A phenylalanine on a surface loop is the landmark of this site on the target, a bacterial Ig-like domain-containing protein from Pseudomonas. The binder is a helical miniprotein of 75 residues.

Target sequence: MSTPDEQNTQPAPPTITLPEEGSTTGPATLLLGSGIPGALVQVWNIENTHSLGDGQVSANGRWAFSISGAQFPGPQGIRAHQMWEGITSEWSEERKYTVRLRPAIDVPVIIEPQEGAKVDAVPVFSGNVTQATGLVNIFDLDTGLEIARANVDSTRQWRTQVTQPLPAGQYRTSAVHNIDGKNSDWGRVRTFTVTVNSKT

Starting binder sequence: MKLTKEFKLNVIYSAEDKMTESQLNEMYDIADMGLTRKEFRKAIKKTSVPDDVKEELLNFLDRLWKHMGYTDEDD

Predicted structure:
């Protein structure tokens, strides 16, 4: 059996958790899985004709990012690999799912915080939806926990503030639009950094 | 033929991360309208969306149209 150093010459493939195998989604916005902390995960269509995007694995071993652009309706196949310390893994197993046109409940768009913003520990979240009703629920993708929710106003806009101060660090968030207990697909990922607030 | 709201939302989605809140609201208003492909193209061109993003939206519209199996006769 090889020594630990020899076993680390090629990293293991990452895993894909979302979209779920065999699921049906909208234009498949959220790609999420696990990998080696600090690695760069890249996702491609199974035919290797175009990239669907990339993202770094966070300290807790999770990666998440929104698909670049949008996928067309129909069967989809994707796979991922990760680069760790200059060495690229083999590809993951193929993930299969089906894309439909967006359902009646469309995903929310997060406008605030802006992508890459530096914010205090109780950031405001705001944005758009396509229907003037229901709730927007905002989740930390690294923990899976809901961190805020908002009522949608009559102009298809929403605004809220987190209820518990967030620890300093980088956040990857997404949201769903909930109407009468039914959730949209995941909205595009919004990232931001919570800094220590030295208010004056 | 008039485009479904779902079709128009898929076009908007292709570039939603490149639009401001106001621009997105313009686009969502357009998605709520009963528009043919030609009318939707025209409406996109009249928005405050930046020209390079308009080009992306229009290109995606044409590709999705073709992907769905529609032809000029469906226009």
């Amino acid at each position: 059996m090889s020594t630990p150093d020899e076993q680390n010459t090629q990293p293991a493939p990452p895993t894909i958790t979302l979209p779920e195998e065999g699921s049906t989604t909208g234009p498949a916005t959220l790609l999420l899985g696990s990998g080696i902390p600090g690695a760069l995960v890249q996702v491609w269509n199974i035919e290797n004709t175009h990239s669907l995007g990339d993202g770094q694995v966070s300290a807790n071993g999770r990666w998440a990012f929104s698909i670049s652009g949008a996928q067309f309706p129909g069967p989809q196949g994707i796979r991922a690999h990760q680069m760790w310390e200059g060495i690229t893994s083999e590809w993951s197993e193929e993930r299969k799912y089906t894309v439909r046109l967006r359902p009646a409940i469309d995903v929310p768009v997060i406008i605030e915080p802006q992508e890459g913003a530096k914010v205090d520990a109780v950031p405001v979240f705001s944005g758009n939806v396509t229907q003037a009703t229901g709730l927007v629920n905002i989740f930390d993708l690294d923990t899976g926990l809901e961190i805020a929710r908002a009522n949608v106003d009559s102009t298809r806009q929403w605004r809220t503030q987190v209820t518990q101060p967030l620890p300093a660090g980088q956040y990857r968030t997404s949201a769903v639009h909930n109407i009468d207990g039914k959730n949209s697909d995941w909205g595009r990922v919004r990232t931001f950094t919570v800094t220590v607030n030295s208010k004056t | 033929m008039k485009l479904t709201k779902e079709f128009k939302l898929n076009v908007i989605y292709s570039a939603e991360d490149k639009m401001t809140e106001s621009q997105l609201n313009e686009m969502y208003d357009i998605a709520d309208m009963g528009l043919t492909r030609k009318e939707f193209r025209k409406a996109i061109k009249k928005t405050s969306v930046p020209d390079d993003v308009k080009e992306e939206l229009l290109n995606f519209l044409d590709r999705l149209w073709k992907h769905m199996g529609y032809t000029d006769e469906d226009d």

The binder's helix 4 gathers around that phenylalanine, Phe72. Helix 1 lies against the target's Pro27 and Leu101, and helix 2 runs past its Asn128 and Arg156. Every structure and every effect on binding described here is computed rather than measured. Mutations are always in the binder, and each variant is compared with the reference, the best design so far, beginning with the starting sequence.

In helix 2, Asn25 hydrogen-bonds to the target's Arg156. If the Asn25His variant were built, would it bind better than the reference?

Prediction: Probably not; it would fall short. The variant cannot be placed reliably on the target, so its contacts offer no explanation.

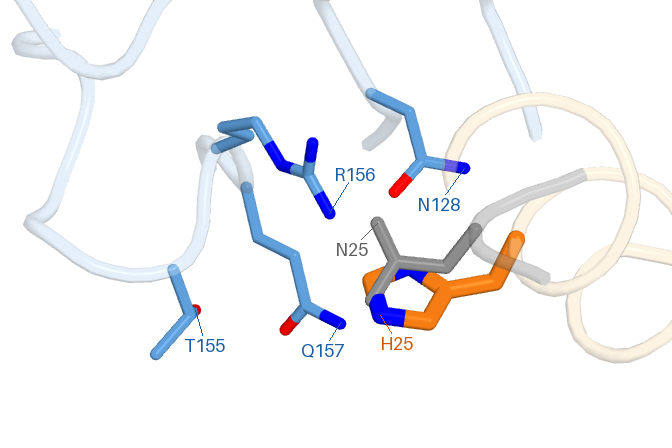
Asn25His, with the old side chain in gray, the new one in orange, and target residues including Asn128 and Arg156 in blue. These views use one predicted model apiece and draw its polar contacts as dashes; the text follows the consensus of the predictions, so the two can differ.

His67, in helix 4, rests on the target's Phe72 and hydrogen-bonds to the backbone of its Pro73. Does the His67Met variant hold onto the target as well as the reference?

Prediction: No, it holds on far less well. Its bound position is uncertain, but a flexible chain may be a poor substitute for a flat ring beside Phe72.

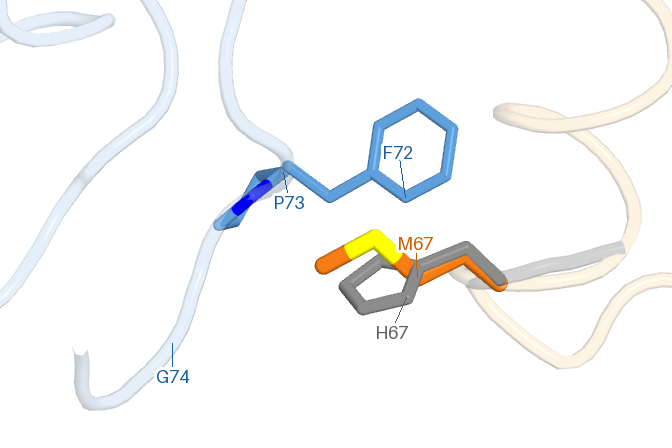
His67Met, overlaid on the reference pose, with target Phe72, Pro73 and Gly74.

Glu21, in helix 2, lies against the target's Ile111 and Gln157 while its backbone hydrogen-bonds to Asn128. Which way, if any, does binding move with Glu21Ser?

Prediction: Sharply upward, and this variant becomes the reference. Serine keeps the backbone bond and adds side-chain hydrogen bonds to Asn128 and Gln157. The binder's Asn25 also gains bonds to the target's Asn128 and Thr155 backbone. A small polar residue probably lets helix 2 settle better against these strands.

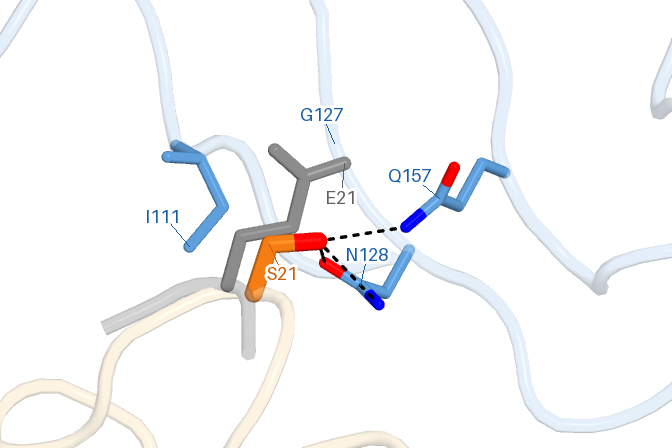
Glu21Ser beside target Ile111, Asn128 and Gln157.

The binder's loop residue Glu16 touches the target's Val109 and forms a salt bridge with Arg188, while Ser21 bonds to Asn128 and Gln157. Would Glu16Met + Ser21Glu beat the reference?

Prediction: Probably not; it would fall far short. No dependable pose emerges. Methionine cannot form the salt bridge and glutamate undoes the previous gain, so both may contribute.

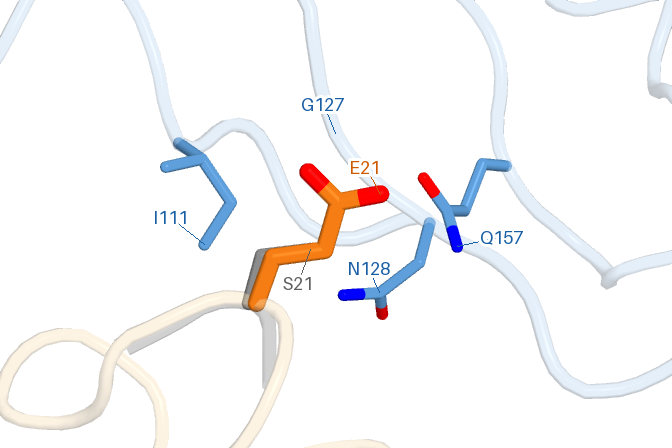
Ser21Glu beside target Ile111, Asn128 and Gln157.

Tyr28, in helix 2, covers the target's Val129 and Thr130. Does Tyr28Gln preserve the binder's grip?

Prediction: No, the grip weakens. Glutamine still touches Thr130 and gains a hydrogen bond to the Val129 backbone, but the binder's Tyr13 and Asn25 lose bonds elsewhere. The new polar contact apparently cannot replace a broad ring lying over this loop.

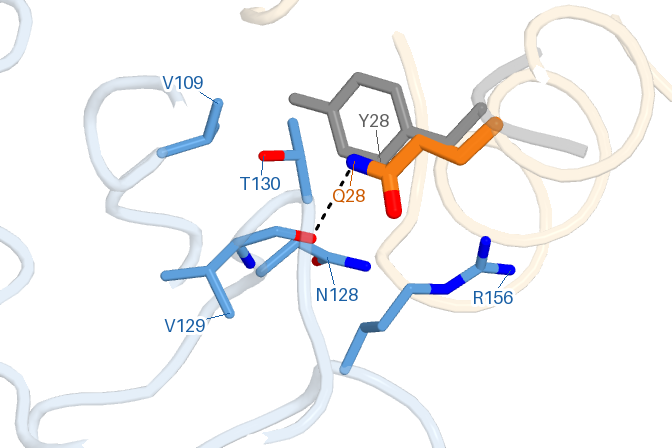
Tyr28Gln with target Asn128, Val129 and Thr130.

In helix 4, Arg63 and Leu64 both press against the target's Phe72, and Leu64 also reaches Pro73. In which direction does Arg63Phe + Leu64Val shift binding, if at all?

Prediction: Steeply downward. Phe63 maintains contact with Phe72, but Val64 only grazes it. Valine's shorter reach and weaker preference for helices are plausible causes, although neither mutation is tested alone.

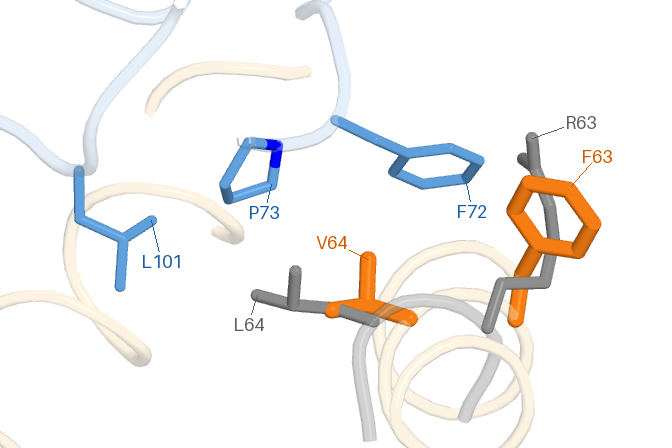
Arg63Phe + Leu64Val with target Phe72, Pro73 and Leu101.

In helix 1, Tyr13 contacts the target's Pro27 and Val107, and its backbone bonds to Arg188. Its neighbor Ser14 just brushes the target's Gly69, Ala70 and Arg188. Would a Tyr13Arg + Ser14Ala variant outdo the reference?

Prediction: Most likely, yes, and both mutations carry forward. Arg13 retains the tyrosine's contacts and adds a salt bridge to the target's Asp106, while Ala14 stays at the fringe. The charge pairing may help, as may alanine's preference for helices, but their shares cannot be separated.

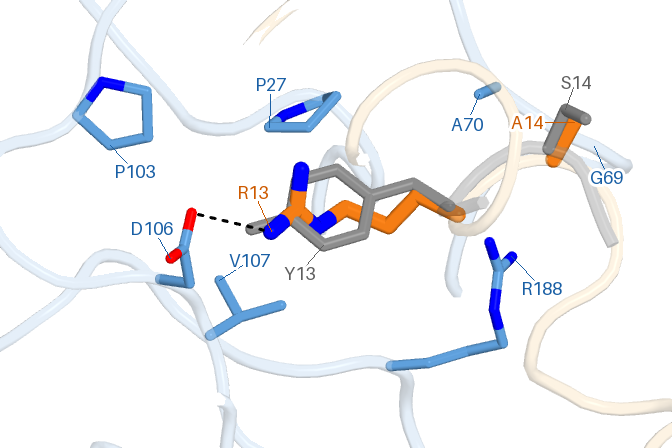
Tyr13Arg + Ser14Ala with target Pro27, Ala70, Asp106, Val107 and Arg188.

Tyr28 lies over the target's Val129 and Thr130, and Met68, in helix 4, meets its Leu101. Does Tyr28Gln + Met68Pro hold on as well as the new reference?

Prediction: No, far less well. Gln28 again bonds to the Val129 backbone, Pro68 makes no lasting contact, and the binder's His67 loses its bond to Pro73. Proline may distort the helix end, compounding a mutation that is already unfavorable alone.

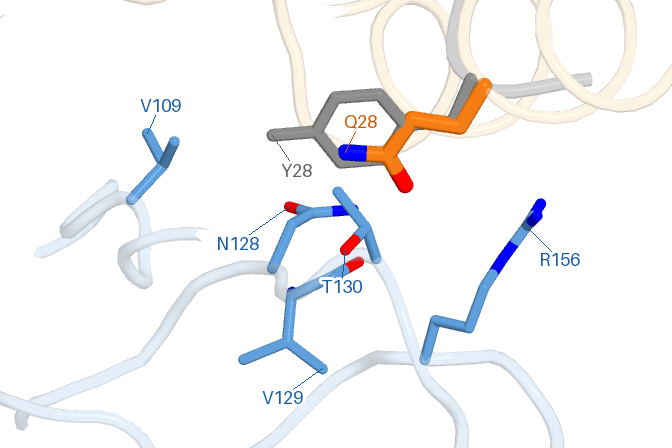
Tyr28Gln with target Val109, Val129 and Thr130.

Asn10, in helix 1, now only skims the target's Pro27, Pro73 and Leu101. Which way, if any, does Asn10Tyr move binding?

Prediction: Upward, making this variant the reference. Tyrosine nestles against those same residues and hydrogen-bonds to the backbone of the target's Gln71. Its ring probably fills a nonpolar space that asparagine leaves open.

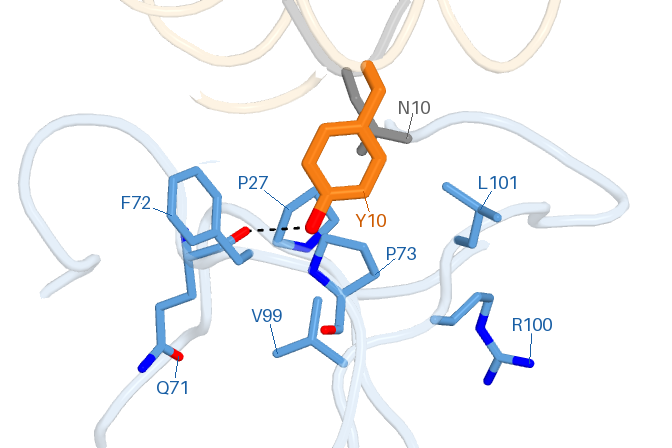
Asn10Tyr among target Pro27, Gln71, Pro73 and Leu101.

Arg13 touches the target's Pro27, pairs with Asp106 and bonds through its backbone to Arg188. Leu24, in helix 2, sits on the target's Val109 and Asn128. Would Arg13Gly + Leu24Lys bind better than the reference?

Prediction: Probably not; it would trail by a wide margin. Gly13 has no stable contact, and Lys24 bonds to Asn128 but leaves Val109, while the binder's Ser21 loses its bonds to Asn128. Removing a salt bridge and putting a charge beside a nonpolar patch could both be costly.

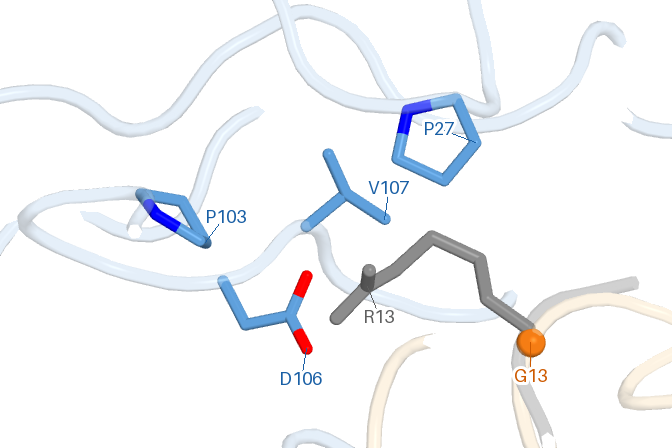
Arg13Gly with target Pro27, Asp106 and Val107.

Ser21 hydrogen-bonds to the target's Asn128, and His67 leans on its Phe72 and Pro73, bonding to the latter's backbone. Does Ser21His + His67Met keep as firm a hold?

Prediction: No, the hold loosens. His21 spreads across the target's Ile111, Gly127, Asn128 and Gln157 and bonds to Ser126, but lacks serine's side-chain bond to Asn128. Met67 retains the packing without the ring or the hydrogen bond. Either change may be responsible; touching more residues need not mean fitting better.

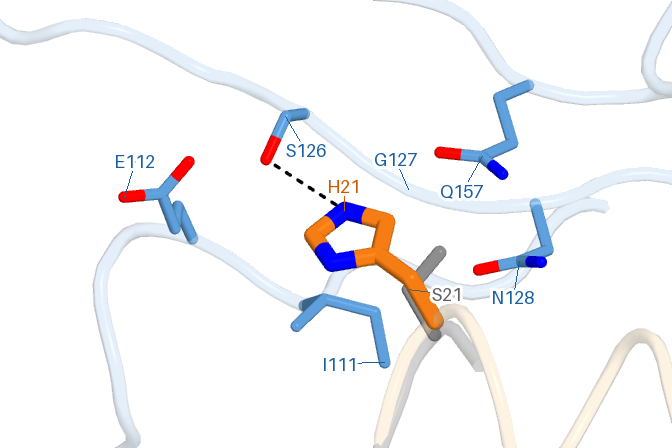
Ser21His with target Ile111, Ser126, Asn128 and Gln157.

The binder's loop residue Asp17 rests against the target's Arg188. Does Asp17Glu move binding in either direction?

Prediction: There is no clear change, and the reference stays. Glu17 makes the same contact with the same charge, suggesting that this spot tolerates extra length.

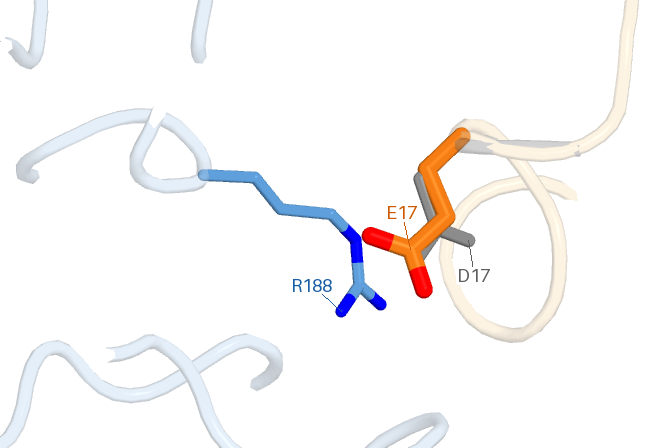
Asp17Glu beside target Arg188.

His67 contacts the target's Phe72 and Pro73 and bonds to the Pro73 backbone. If His67Tyr were built, would it beat the reference?

Prediction: Probably not; they would be about even, so histidine stays. Tyrosine reproduces both the packing and the hydrogen bond, and one aromatic ring seems able to stand in for another.

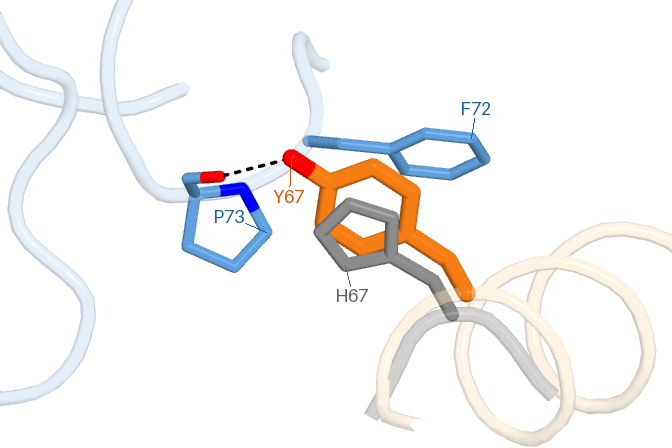
His67Tyr beside target Phe72 and Pro73.

Glu16 touches the target's Val109 and pairs with Arg188, whereas Met68 now only grazes Pro73 and Leu101. Does Glu16Tyr + Met68Phe hold onto the target as well as the reference?

Prediction: No, it holds on much less well. Tyr16 lies against Val107, Val109 and Arg188, and Phe68 against Pro73 and Leu101. However, Arg188 loses both the salt bridge and its bond to the binder's Arg13 backbone. Added nonpolar contact may not repay those losses, though Phe68 could carry its own penalty.

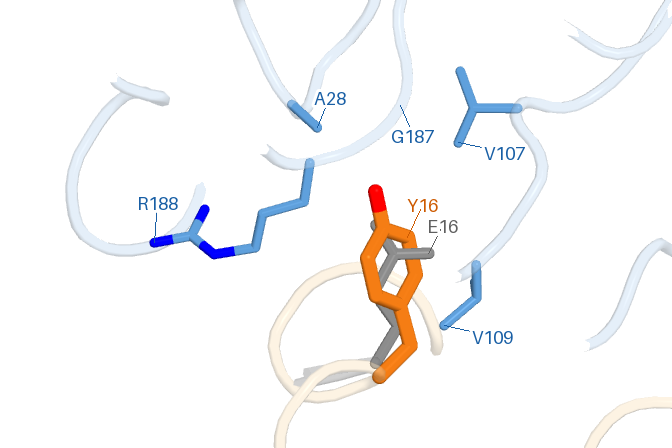
Glu16Tyr with target Val107, Val109 and Arg188.

With Glu16 paired to the target's Arg188 and Ser21 bonded to its Asn128, which way, if any, does Glu16Asp + Ser21Gln take binding?

Prediction: Downward. Asp16 keeps the salt bridge, while Gln21 trades Asn128 for bonds to the target's Gln157 and Gly127 backbone. Elsewhere, the binder's Arg13 loses its salt bridge and Asn25 its bond to Asn128. The altered side-chain lengths may shift how the binder sits, with neither clearly to blame.

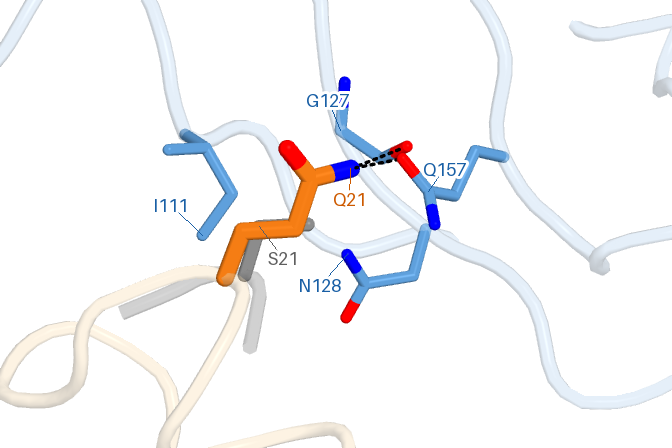
Ser21Gln with target Gly127, Asn128 and Gln157.

His67 offers the target's Phe72 and Pro73 a small ring, plus a hydrogen bond to the Pro73 backbone. Would His67Trp bind better than the reference?

Prediction: Probably not; the two would be roughly level, and the reference stands. Tryptophan contacts both residues without that hydrogen bond. Taken with the tyrosine and methionine variants, this suggests that the ring matters more than the bond.

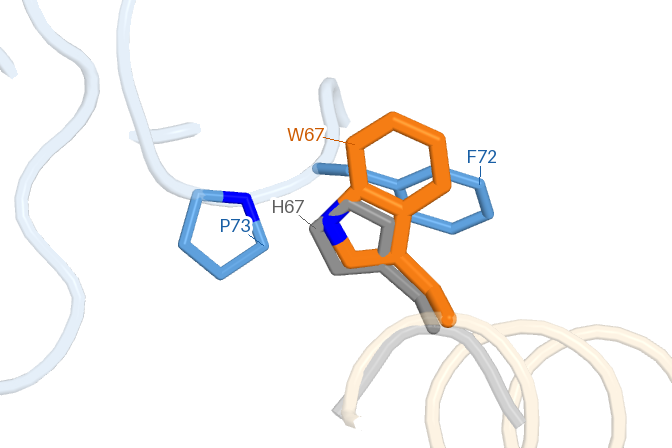
His67Trp beside target Phe72 and Pro73.

Asp29, in helix 2, forms a salt bridge with the target's Arg156. Does Asp29Trp preserve the binder's hold?

Prediction: No, it holds on less well. Tryptophan hardly reaches Arg156, and the binder's Asn25 loses its bonds to Asn128, Thr155 and Arg156. The binder's Lys5 also ends up near Arg156, positive beside positive. The acid probably balances local charge and steadies the neighboring hydrogen bonds.

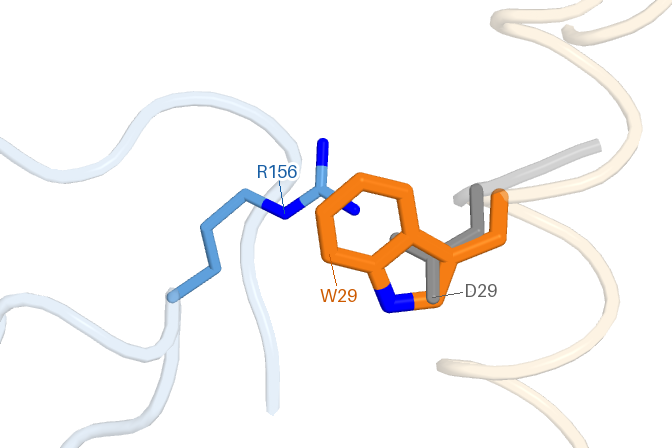
Asp29Trp beside target Arg156.

The best design of the series is Asn10Tyr + Tyr13Arg + Ser14Ala + Glu21Ser. It is predicted to bind far better than the start, and its interface is modelled with confidence.

Final binder sequence: MKLTKEFKLYVIRAAEDKMTSSQLNEMYDIADMGLTRKEFRKAIKKTSVPDDVKEELLNFLDRLWKHMGYTDEDD

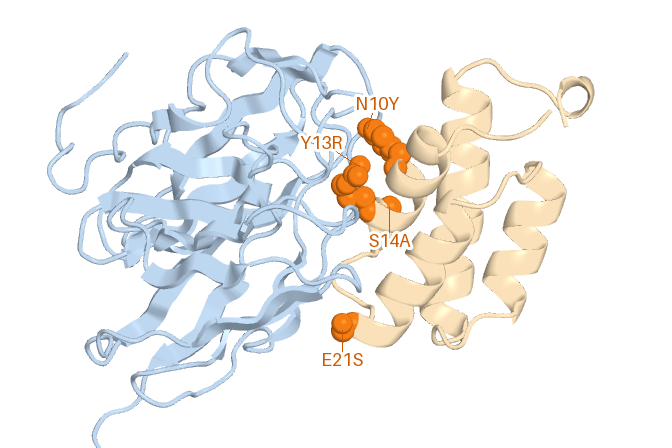
The final complex, with the target in pale blue, the binder in pale orange, and side chains that differ from the start as orange spheres.

Around the target's Phe72 and Pro73, the predictions favor rings and substantial nonpolar side chains: tyrosine at binder position 10, and histidine, tyrosine or tryptophan at 67, supported by Phe60, Arg63 and Leu64. Near the target's Asn128, they favor a small hydrogen-bonding serine at 21 and asparagine at 25, with Leu24 and Tyr28 covering the adjacent surface.

The favored design also meets the target's charges with opposite ones: binder Arg13 faces Asp106, Glu16 faces Arg188, and Asp29 and Asp32 face Arg156. Position 17 accepts either acid.

Single mutations argue against glutamate at 21, histidine at 25, glutamine at 28, tryptophan at 29 and methionine at 67. Paired mutations warn, less specifically, against other large residues at 21, replacing Glu16, shortening Leu64, placing a charge at 24, and putting glycine or proline into the contact helices.